Our target is the formamidopyrimidine-DNA glycosylase catalytic domain-containing protein from Amniota.

Here is its sequence: MPEGPELHLASQFVNEACRALVFGGCVEKSSVSRNPEVPFESSAYRISASARGKELRLILSPLPGAQPPQEPLALVFRFGMSGSFQLVPREELPRHAHLRFYTAPSGPRLALCFVDIRRFGRWDLGGKWQPGRGPCVLQEYQQFR

And here is the minibinder we start from: ENVLILMIGGKGNLYILILEDGEVEVKRIEKSGEEKRRLYEELKRNDIEKMSKKELIEFIEKHTGEDASQFSERSKRNFLLFLKDYLRHWIESQ

This is the structural model for those sequences.
């Protein structure tokens, strides 16, 4: 049974499962997890993933016009021996779902969950997306709309 | 393009999520206790890692009643990881 090292496949799962889903609200952590709270709230956002070495990065990307205004946020996960992402009905969270991303009310009521039976997995907040010196200020202004 | 995802909830219920053109449908798959036991025994008897992609598609269609041909567009490894994670969760919830 492969454990943990299939992060590229896990990122593919997250991207495929979340491609048509809009998430909304706060990111919820279980009370027993010692990993950090995720200070992110948006009425509508997308989730995407990429894998790099032994880490999986989630990007939470607010849709235009979502409230409150929120910068995109990166989360970096290390799965440990028992970490995984699962998509489940919101009313049927798995045991050991320690970080939970809920879909927006307008769609099916689902949750993307980081499940970690042994709690050896870790997540860390990525740096905030900083407004870079993009092609021009006008371009950043249009993205803000 | 259709994407079909198997989900097993925390109470052990089996679901299929169908993603089509920005719309999402969630179907619960009803199985009797005997049907679940039979699936469980079939999983123990068969090494799903050694099944071909065609065999995996047929397995999913047999146990869900859904057309799984859209999984043919995925790599066998991604398909195996997805299927194993959901089936393992389902078995553990028994």
């Amino acid at each position: 049974m492969p454990e943990g090292p299939e992060l590229h496949l896990a990122s593919q799962f997250v991207n495929e499962a979340c491609r048509a889903l809009v998430f909304g609200g706060c990111v919820e952590k279980s009370s027993v997890s010692r990993n950090p709270e995720v200070p992110f709230e948006s009425s509508a956002y997308r989730i995407s993933a990429s894998a790099r070495g032994k880490e999986l990065r989630l990007i939470l990307s607010p849709l235009p016009g979502a409230q409150p205004p929120q910068e995109p946020l990166a989360l970096v996960f290390r799965f440990g021996m028992s970490g995984s992402f699962q998509l489940v009905p919101r009313e049927e969270l798995p045991r050991h779902a320690h970080l939970r991303f809920y879909t927006a009310p307008s769609g099916p009521r689902l949750a993307l969950c980081f499940v970690d039976i042994r709690r050896f997995g870790r997540w860390d907040l990525g740096g905030k997306w900083q407004p870079g010196r993009g092609p021009c200020v006008l371009q950043e202004y249009q993205q803000f709309r | 393009e259709n994407v079909l995802i198997l989900m097993i909830g925390g109470k052990g219920n089996l679901y299929i999520l169908i993603l089509e053109d920005g719309e999402v449908e969630v179907k619960r798959i009803e199985k009797s206790g005997e049907e679940k036991r039979r699936l469980y025994e079939e999983l123990k008897r068969n090494d799903i890692e050694k099944m071909s992609k065609k065999e995996l598609i047929e397995f999913i269609e047999k146990h869900t009643g859904e057309d799984a041909s859209q999984f043919s567009e995925r790599s066998k490894r991604n398909f195996l990881l997805f299927l194993k994670d959901y089936l393992r969760h389902w078995i553990e919830s028994q």

Every structure and binding outcome here is a computed prediction, and none is measured in an experiment.

We begin with K11H, and predicted affinity decreases. Lys11 sits in a binder loop and rests against the target's Glu92, while the histidine mutant cannot be placed reliably on the target. Histidine is shorter and mostly uncharged, so it is probably a poorer neighbor for a glutamate. The starting design remains the incumbent, the best so far, on which we build each mutant.

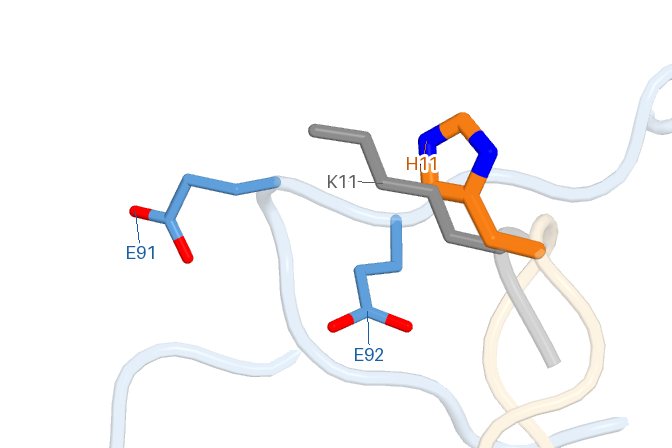
K11H beside target Glu91 and Glu92, with the old side chain gray, the new one orange and target residues blue. Dashes in these pictures mark polar contacts in a single prediction; some don't hold up in repeat predictions, and the text doesn't count them.

Next comes G9A+G22I, which lowers predicted affinity. In the binder, Gly9 of the first strand grazes target Val88, Pro89 and Glu92, and Gly22 in a loop grazes target Ala20. The mutant has no dependable pose. Either spot may lack room for a side chain, but we cannot tell which substitution is responsible, and we keep neither.

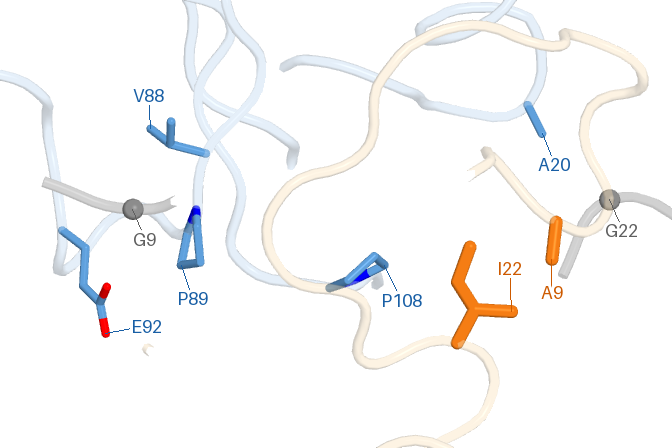
G9A+G22I laid onto the incumbent's pose, with target Ala20, Val88, Pro89, Glu92 and Pro108.

With G10Y+L19F, predicted affinity goes down. The binder's loop residue Gly10 makes a backbone-to-backbone hydrogen bond with target Glu92, and its Leu19, on the second strand, lies against target Ala17. Once both become aromatic, the binding mode is uncertain. The rings could distort the loop, crowd the target's helix, or both.

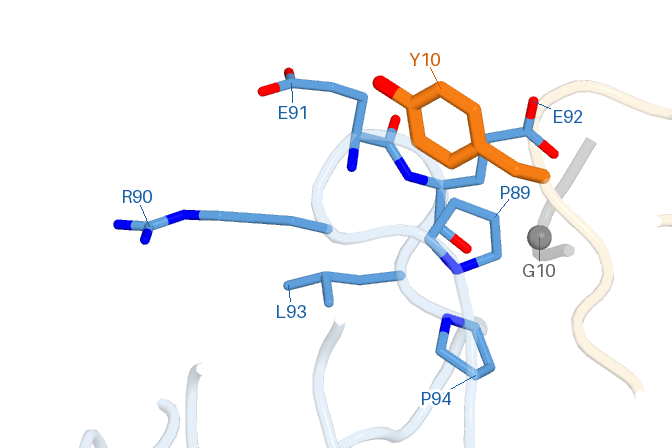
G10Y on the incumbent's pose, beside the target stretch from Pro89 to Pro94.

Now take K84V: predicted affinity decreases. Lys84, in the binder's third helix, has no lasting contact with the target, and the mutant gives no trustworthy complex, so contacts don't explain this one. Valine's reluctance to form helices may play a part.

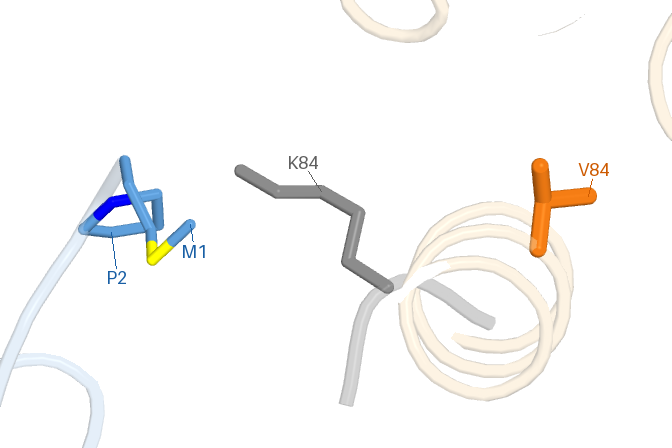
K84V superimposed on the incumbent's pose, with target Met1 and Pro2.

What about G10P? Predicted affinity falls. We go from a glycine hydrogen-bonded to the backbone of target Glu92 to a binder with no settled position. Proline has no amide hydrogen and tightly restricts the backbone, so it plausibly prevents the loop shape that glycine allows.

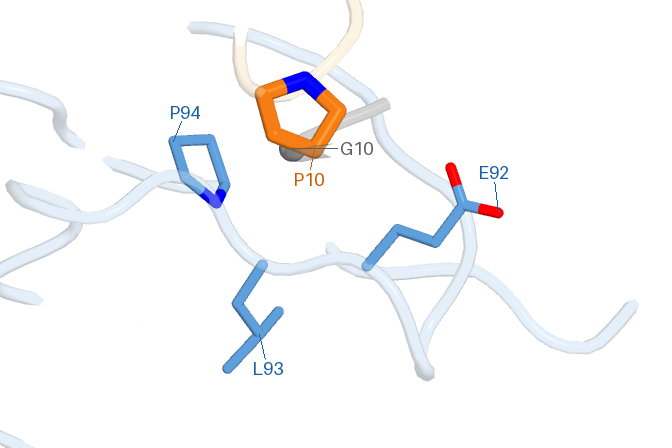
G10P next to target Glu92, Leu93 and Pro94.

The mutant Y15E brings a decrease in predicted affinity. Tyr15, on the binder's second strand, does two jobs: it lies against target Pro89 and Glu92, and it hydrogen-bonds to that same Glu92. No clear pose emerges with glutamate, which gives up the ring and would presumably set one negative charge beside another.

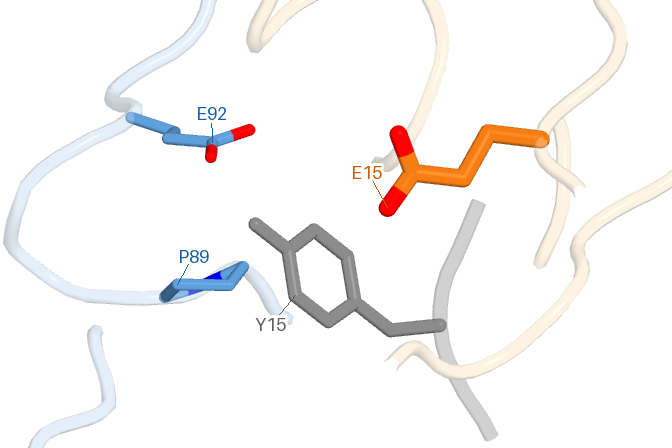
Y15E overlaid on the incumbent's pose, with target Pro89 and Glu92.

R74T leaves predicted affinity about the same. Arg74, in the binder's third helix, forms a salt bridge with target Glu16, whereas threonine only brushes target Gln142. Binder Leu17 and Leu19 also lose their packing against target Leu110 and Ala17, respectively. Apparently these contacts contribute little here, a reminder that a visible salt bridge need not be an important one. We stay with the incumbent.

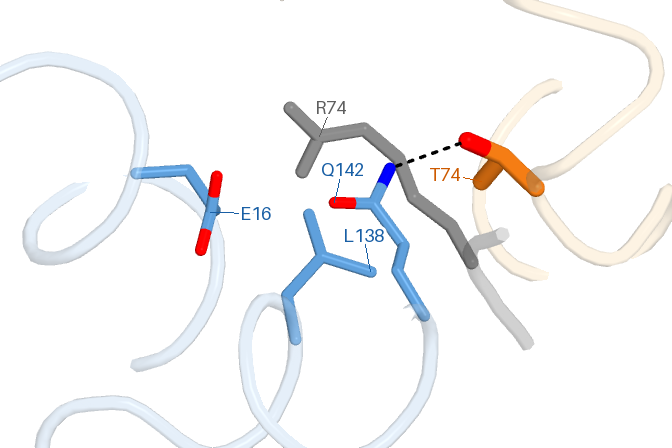
R74T with target Glu16, Leu138 and Gln142.

When we try Y15I, predicted affinity drops. Tyrosine's contacts with target Pro89 and Glu92 give way to an uncertain pose. Isoleucine is hydrophobic and uncharged, so repulsion cannot be the whole story at this position. What it shares with glutamate is the lack of a flat ring and a hydroxyl donor, and that is the likelier common cause.

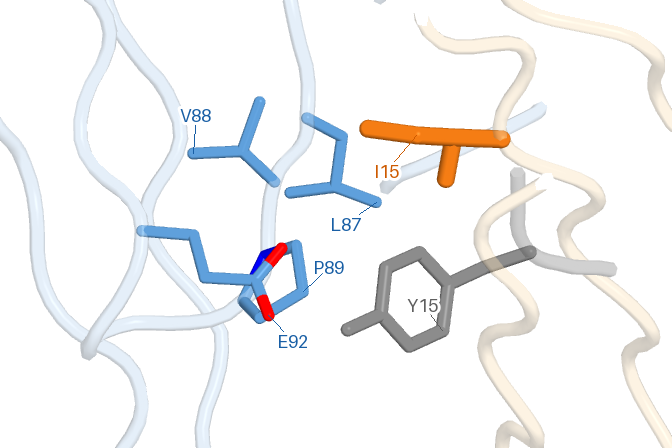
Y15I near target Leu87, Val88, Pro89 and Glu92.

For L19Y, predicted affinity is lower than the incumbent's. Binder Leu19 touches target Ala17, and the tyrosine version finds no convincing placement. Since R74T loses that contact at no evident cost, the trouble may be the added bulk. That would also fit the earlier pair containing phenylalanine here.

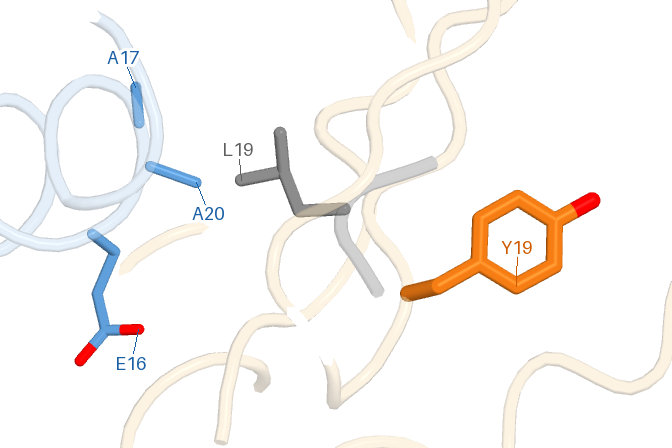
L19Y placed on the incumbent's pose, alongside target Glu16, Ala17 and Ala20.

The pair N78D+Y86W decreases predicted affinity. Both sit in the binder's third helix, where Asn78 skims target Gln12, and Tyr86 leans on target Phe13 and hydrogen-bonds to the backbone of target Leu87. The mutant's placement is too doubtful to read new contacts from. The added charge or the larger ring could be at fault, and this pair cannot separate them.

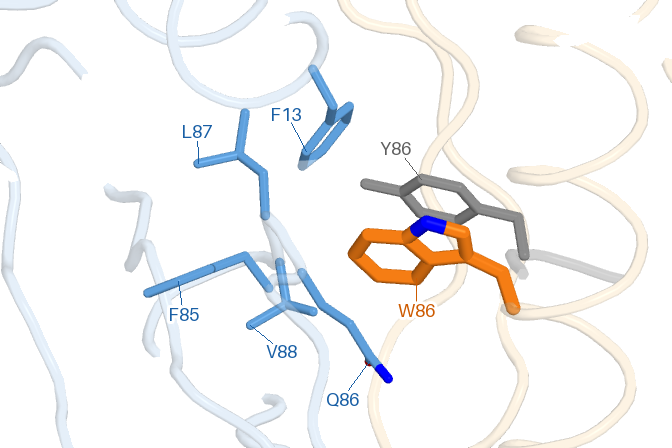
Y86W among target Phe13, Phe85, Gln86, Leu87 and Val88.

Moving to N13I, we see predicted affinity decline. Asn13, on the binder's second strand, hydrogen-bonds to target Glu92. An isoleucine side chain cannot do that, and the mutant lacks a well-defined pose. This suggests that the glutamate needs a polar partner here.

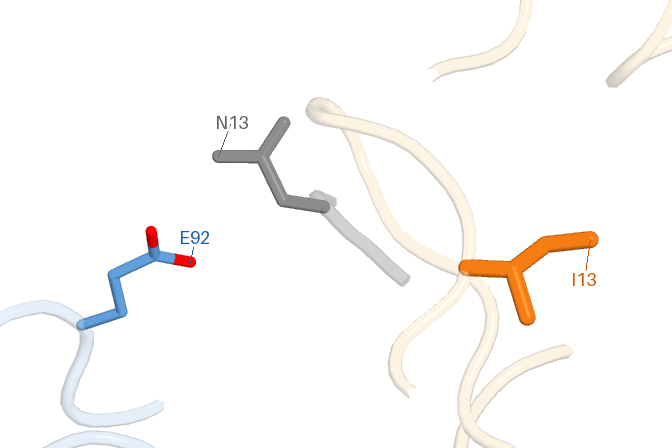
N13I laid over the incumbent's pose, with target Glu92.

With L81I, predicted affinity is essentially unchanged. Leucine and isoleucine both reach from the binder's third helix to target Leu9, although binder Leu19 slips off target Ala17 in the mutant. Either hydrophobic shape seems to serve. Our incumbent is still the starting design.

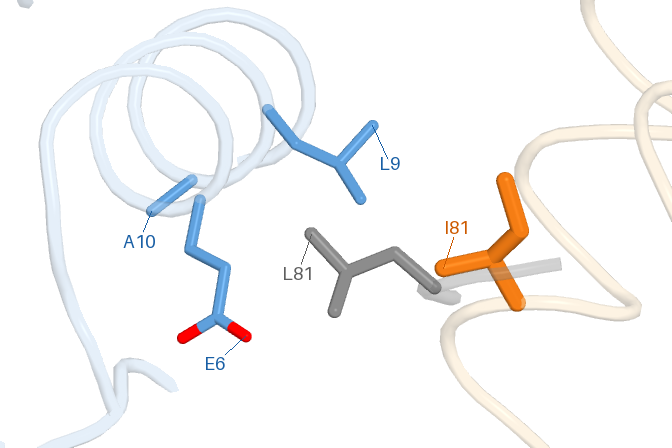
L81I facing target Glu6, Leu9 and Ala10.

Now take Q70K: predicted affinity increases. Neither glutamine nor lysine at this binder loop position holds a steady contact with the target, but the pose shifts. On the binder's first strand, Ile5 gains packing against target Glu16, and Met7 against target Val88 and Pro89. Meanwhile binder Lys11, Leu17 and Leu19 lose their packing against target Glu92, Leu110 and Ala17, respectively. The effect looks indirect, and the contacts don't tell us how lysine causes it. This mutant becomes the incumbent.

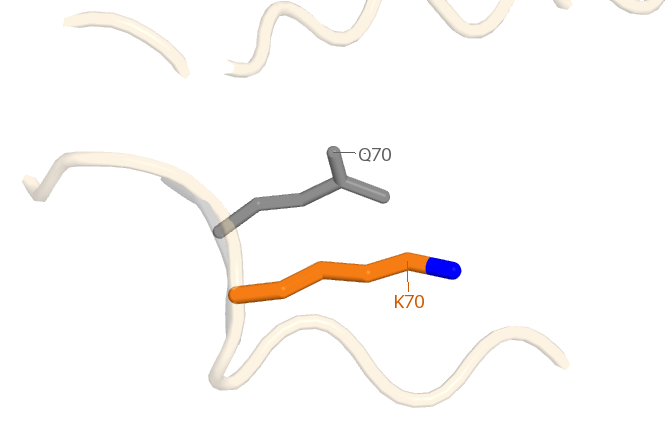
Q70K, with the earlier binder laid onto the mutant's pose and no target residue close enough to draw.

On that background, M7R sharply decreases predicted affinity. Binder Met7 nestles among target Leu87, Val88, Pro89 and Leu110, and with arginine there is no reliable complex. A flexible, nonpolar methionine suits such a hydrophobic patch, while burying a charge there is probably costly.

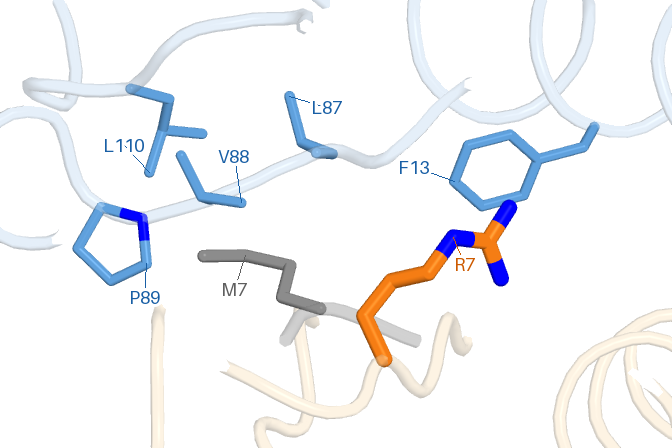
M7R on the incumbent's pose, with target Phe13, Leu87, Val88, Pro89 and Leu110.

G10I+L81W gives a large decrease in predicted affinity. In the incumbent, Gly10 has its backbone bond to target Glu92 and Leu81 meets target Leu9; where the mutant sits is unclear. A branched residue may strain the loop, and tryptophan may be too big for a site that accepts isoleucine, but we cannot divide the blame.

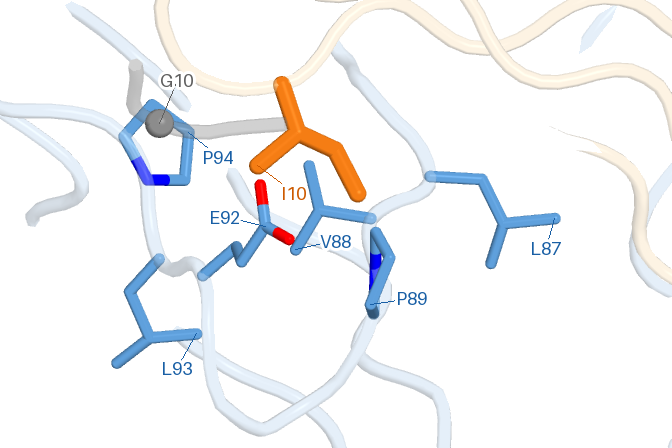
G10I overlaid on the incumbent's pose, with target Leu87 to Pro89 and Glu92 to Pro94.

With G10F alone, predicted affinity falls steeply. The backbone bond to target Glu92 again gives way to an unresolved pose. Every mutant that replaces binder Gly10 has fared worse, and proline and phenylalanine do so with no accompanying substitution. The natural inference is that this loop needs glycine's small size and backbone freedom.

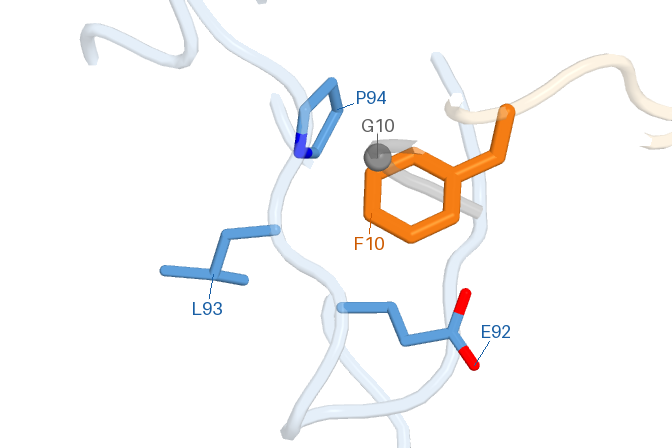
G10F superimposed on the incumbent's pose, near target Glu92, Leu93 and Pro94.

Next is Y15R+H89M, and predicted affinity decreases greatly. Binder Tyr15 engages target Pro89 and Glu92, while His89, in the binder's third helix, lightly touches target Ser82 and Ile117. You might expect arginine to pair with the glutamate, yet no credible pose appears. Loss of the tyrosine would match the earlier single substitutions, though H89M may contribute.

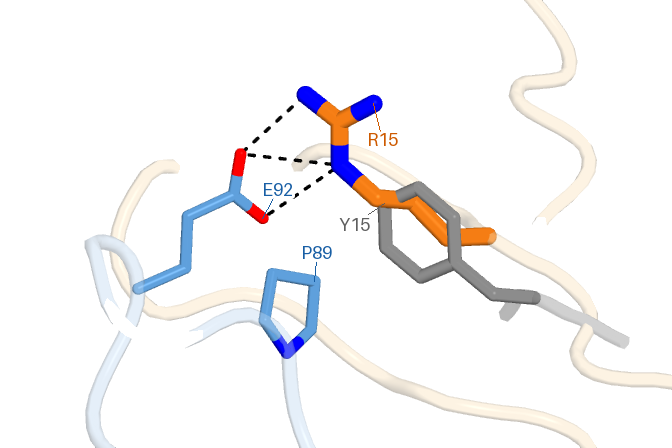
Y15R beside target Pro89 and Glu92.

With S75N+Y86Q, predicted affinity increases greatly. Both positions lie in the binder's third helix, and in the current incumbent neither has a stable target contact, so Tyr86 is no longer engaged as it is in the starting design. The new Asn75 hydrogen-bonds to target Glu16, and the binder's new Gln86 just reaches target Phe13 and Phe85.

There are losses too: binder Met7 leaves target Val88 and Pro89, and binder Ile8 gives up a backbone hydrogen bond with target Leu87. The asparagine's bond may help, as may shedding an idle ring, but neither substitution is tested alone. Both join Q70K in the incumbent.

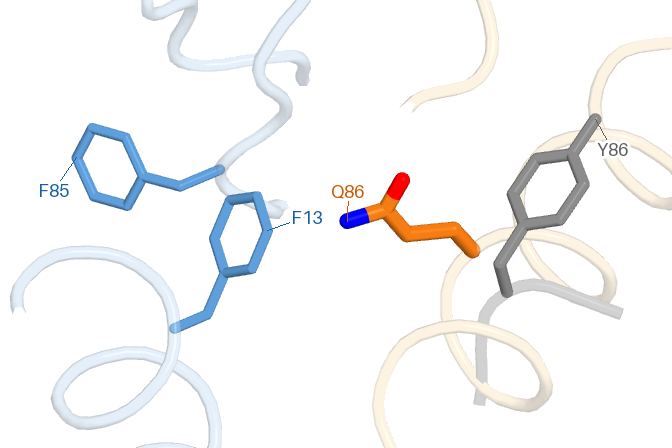
Y86Q with target Phe13 and Phe85.

What about L6P? Predicted affinity rises. At this position in the binder's first strand, leucine and proline alike make only glancing contact with target Phe13. The gains come elsewhere: binder Lys11 returns to target Glu92, and Val26, on the binder's third strand, settles against target Pro108 and Leu110. Proline often disrupts strands, but here it may adjust the backbone so that the sheet sits better. We keep it.

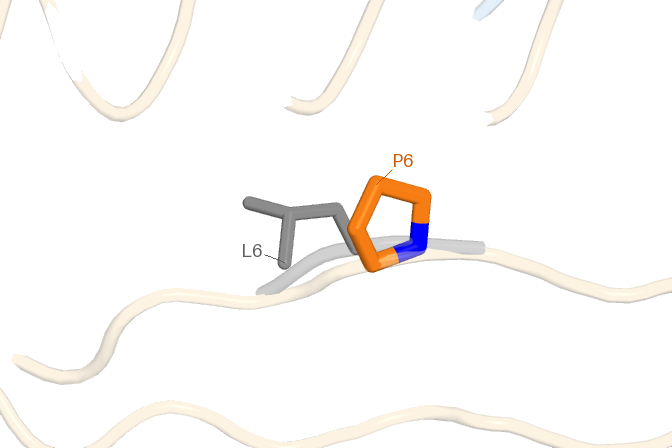
L6P, with no target residue near enough to be drawn.

The best design overall is therefore L6P+Q70K+S75N+Y86Q, with a confidently modelled interface and a predicted affinity far above that of the start.

Its sequence is: ENVLIPMIGGKGNLYILILEDGEVEVKRIEKSGEEKRRLYEELKRNDIEKMSKKELIEFIEKHTGEDASKFSERNKRNFLLFLKDQLRHWIESQ

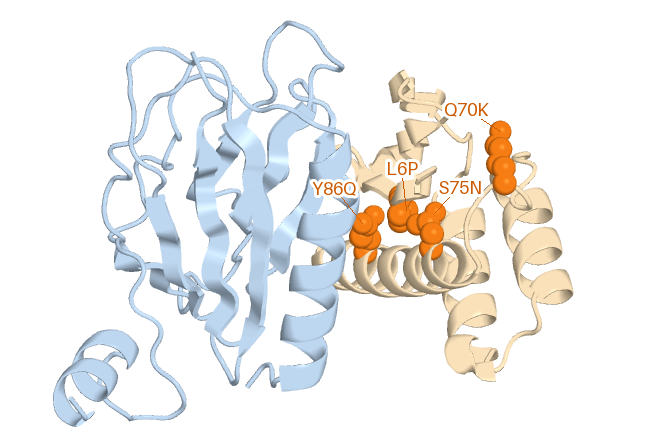
The whole final complex, with the target pale blue, the binder pale orange and side chains that differ from the start as orange spheres.

So what does this target want from a binder? Around its Pro89 and Glu92, the predictions favor a precise set of binder residues: Gly10 for the backbone hydrogen bond, Lys11 as a long, positive neighbor, Asn13 as a polar partner, and Tyr15 for both ring and hydroxyl. At the target's Leu87 and Leu110, they favor a nonpolar side chain like the binder's Met7. Nearby, binder Val24 and Val26 cover target Pro108, though neither is varied here.

Along the target's helix, the favored design offers hydrophobic packing, with binder Ile5 and Phe82 against target Phe13, and binder Leu81 against target Leu9, where isoleucine does about as well on the starting background. Target Glu16 takes hydrogen bonds from the neutral amides of binder Asn75 and Asn78. The predictions favor that Asn75 together with glutamine at binder position 86, and they also favor binder Lys70 and Pro6, whose benefits seem indirect.

As for what to avoid in the binder, the predictions weigh against replacing Gly10, putting a charged arginine at position 7, removing the hydrogen-bond donors at 13 and 15, and adding aromatic bulk at 19. They also disfavor histidine at 11 and valine at 84, so even a position with no steady target contact deserves care.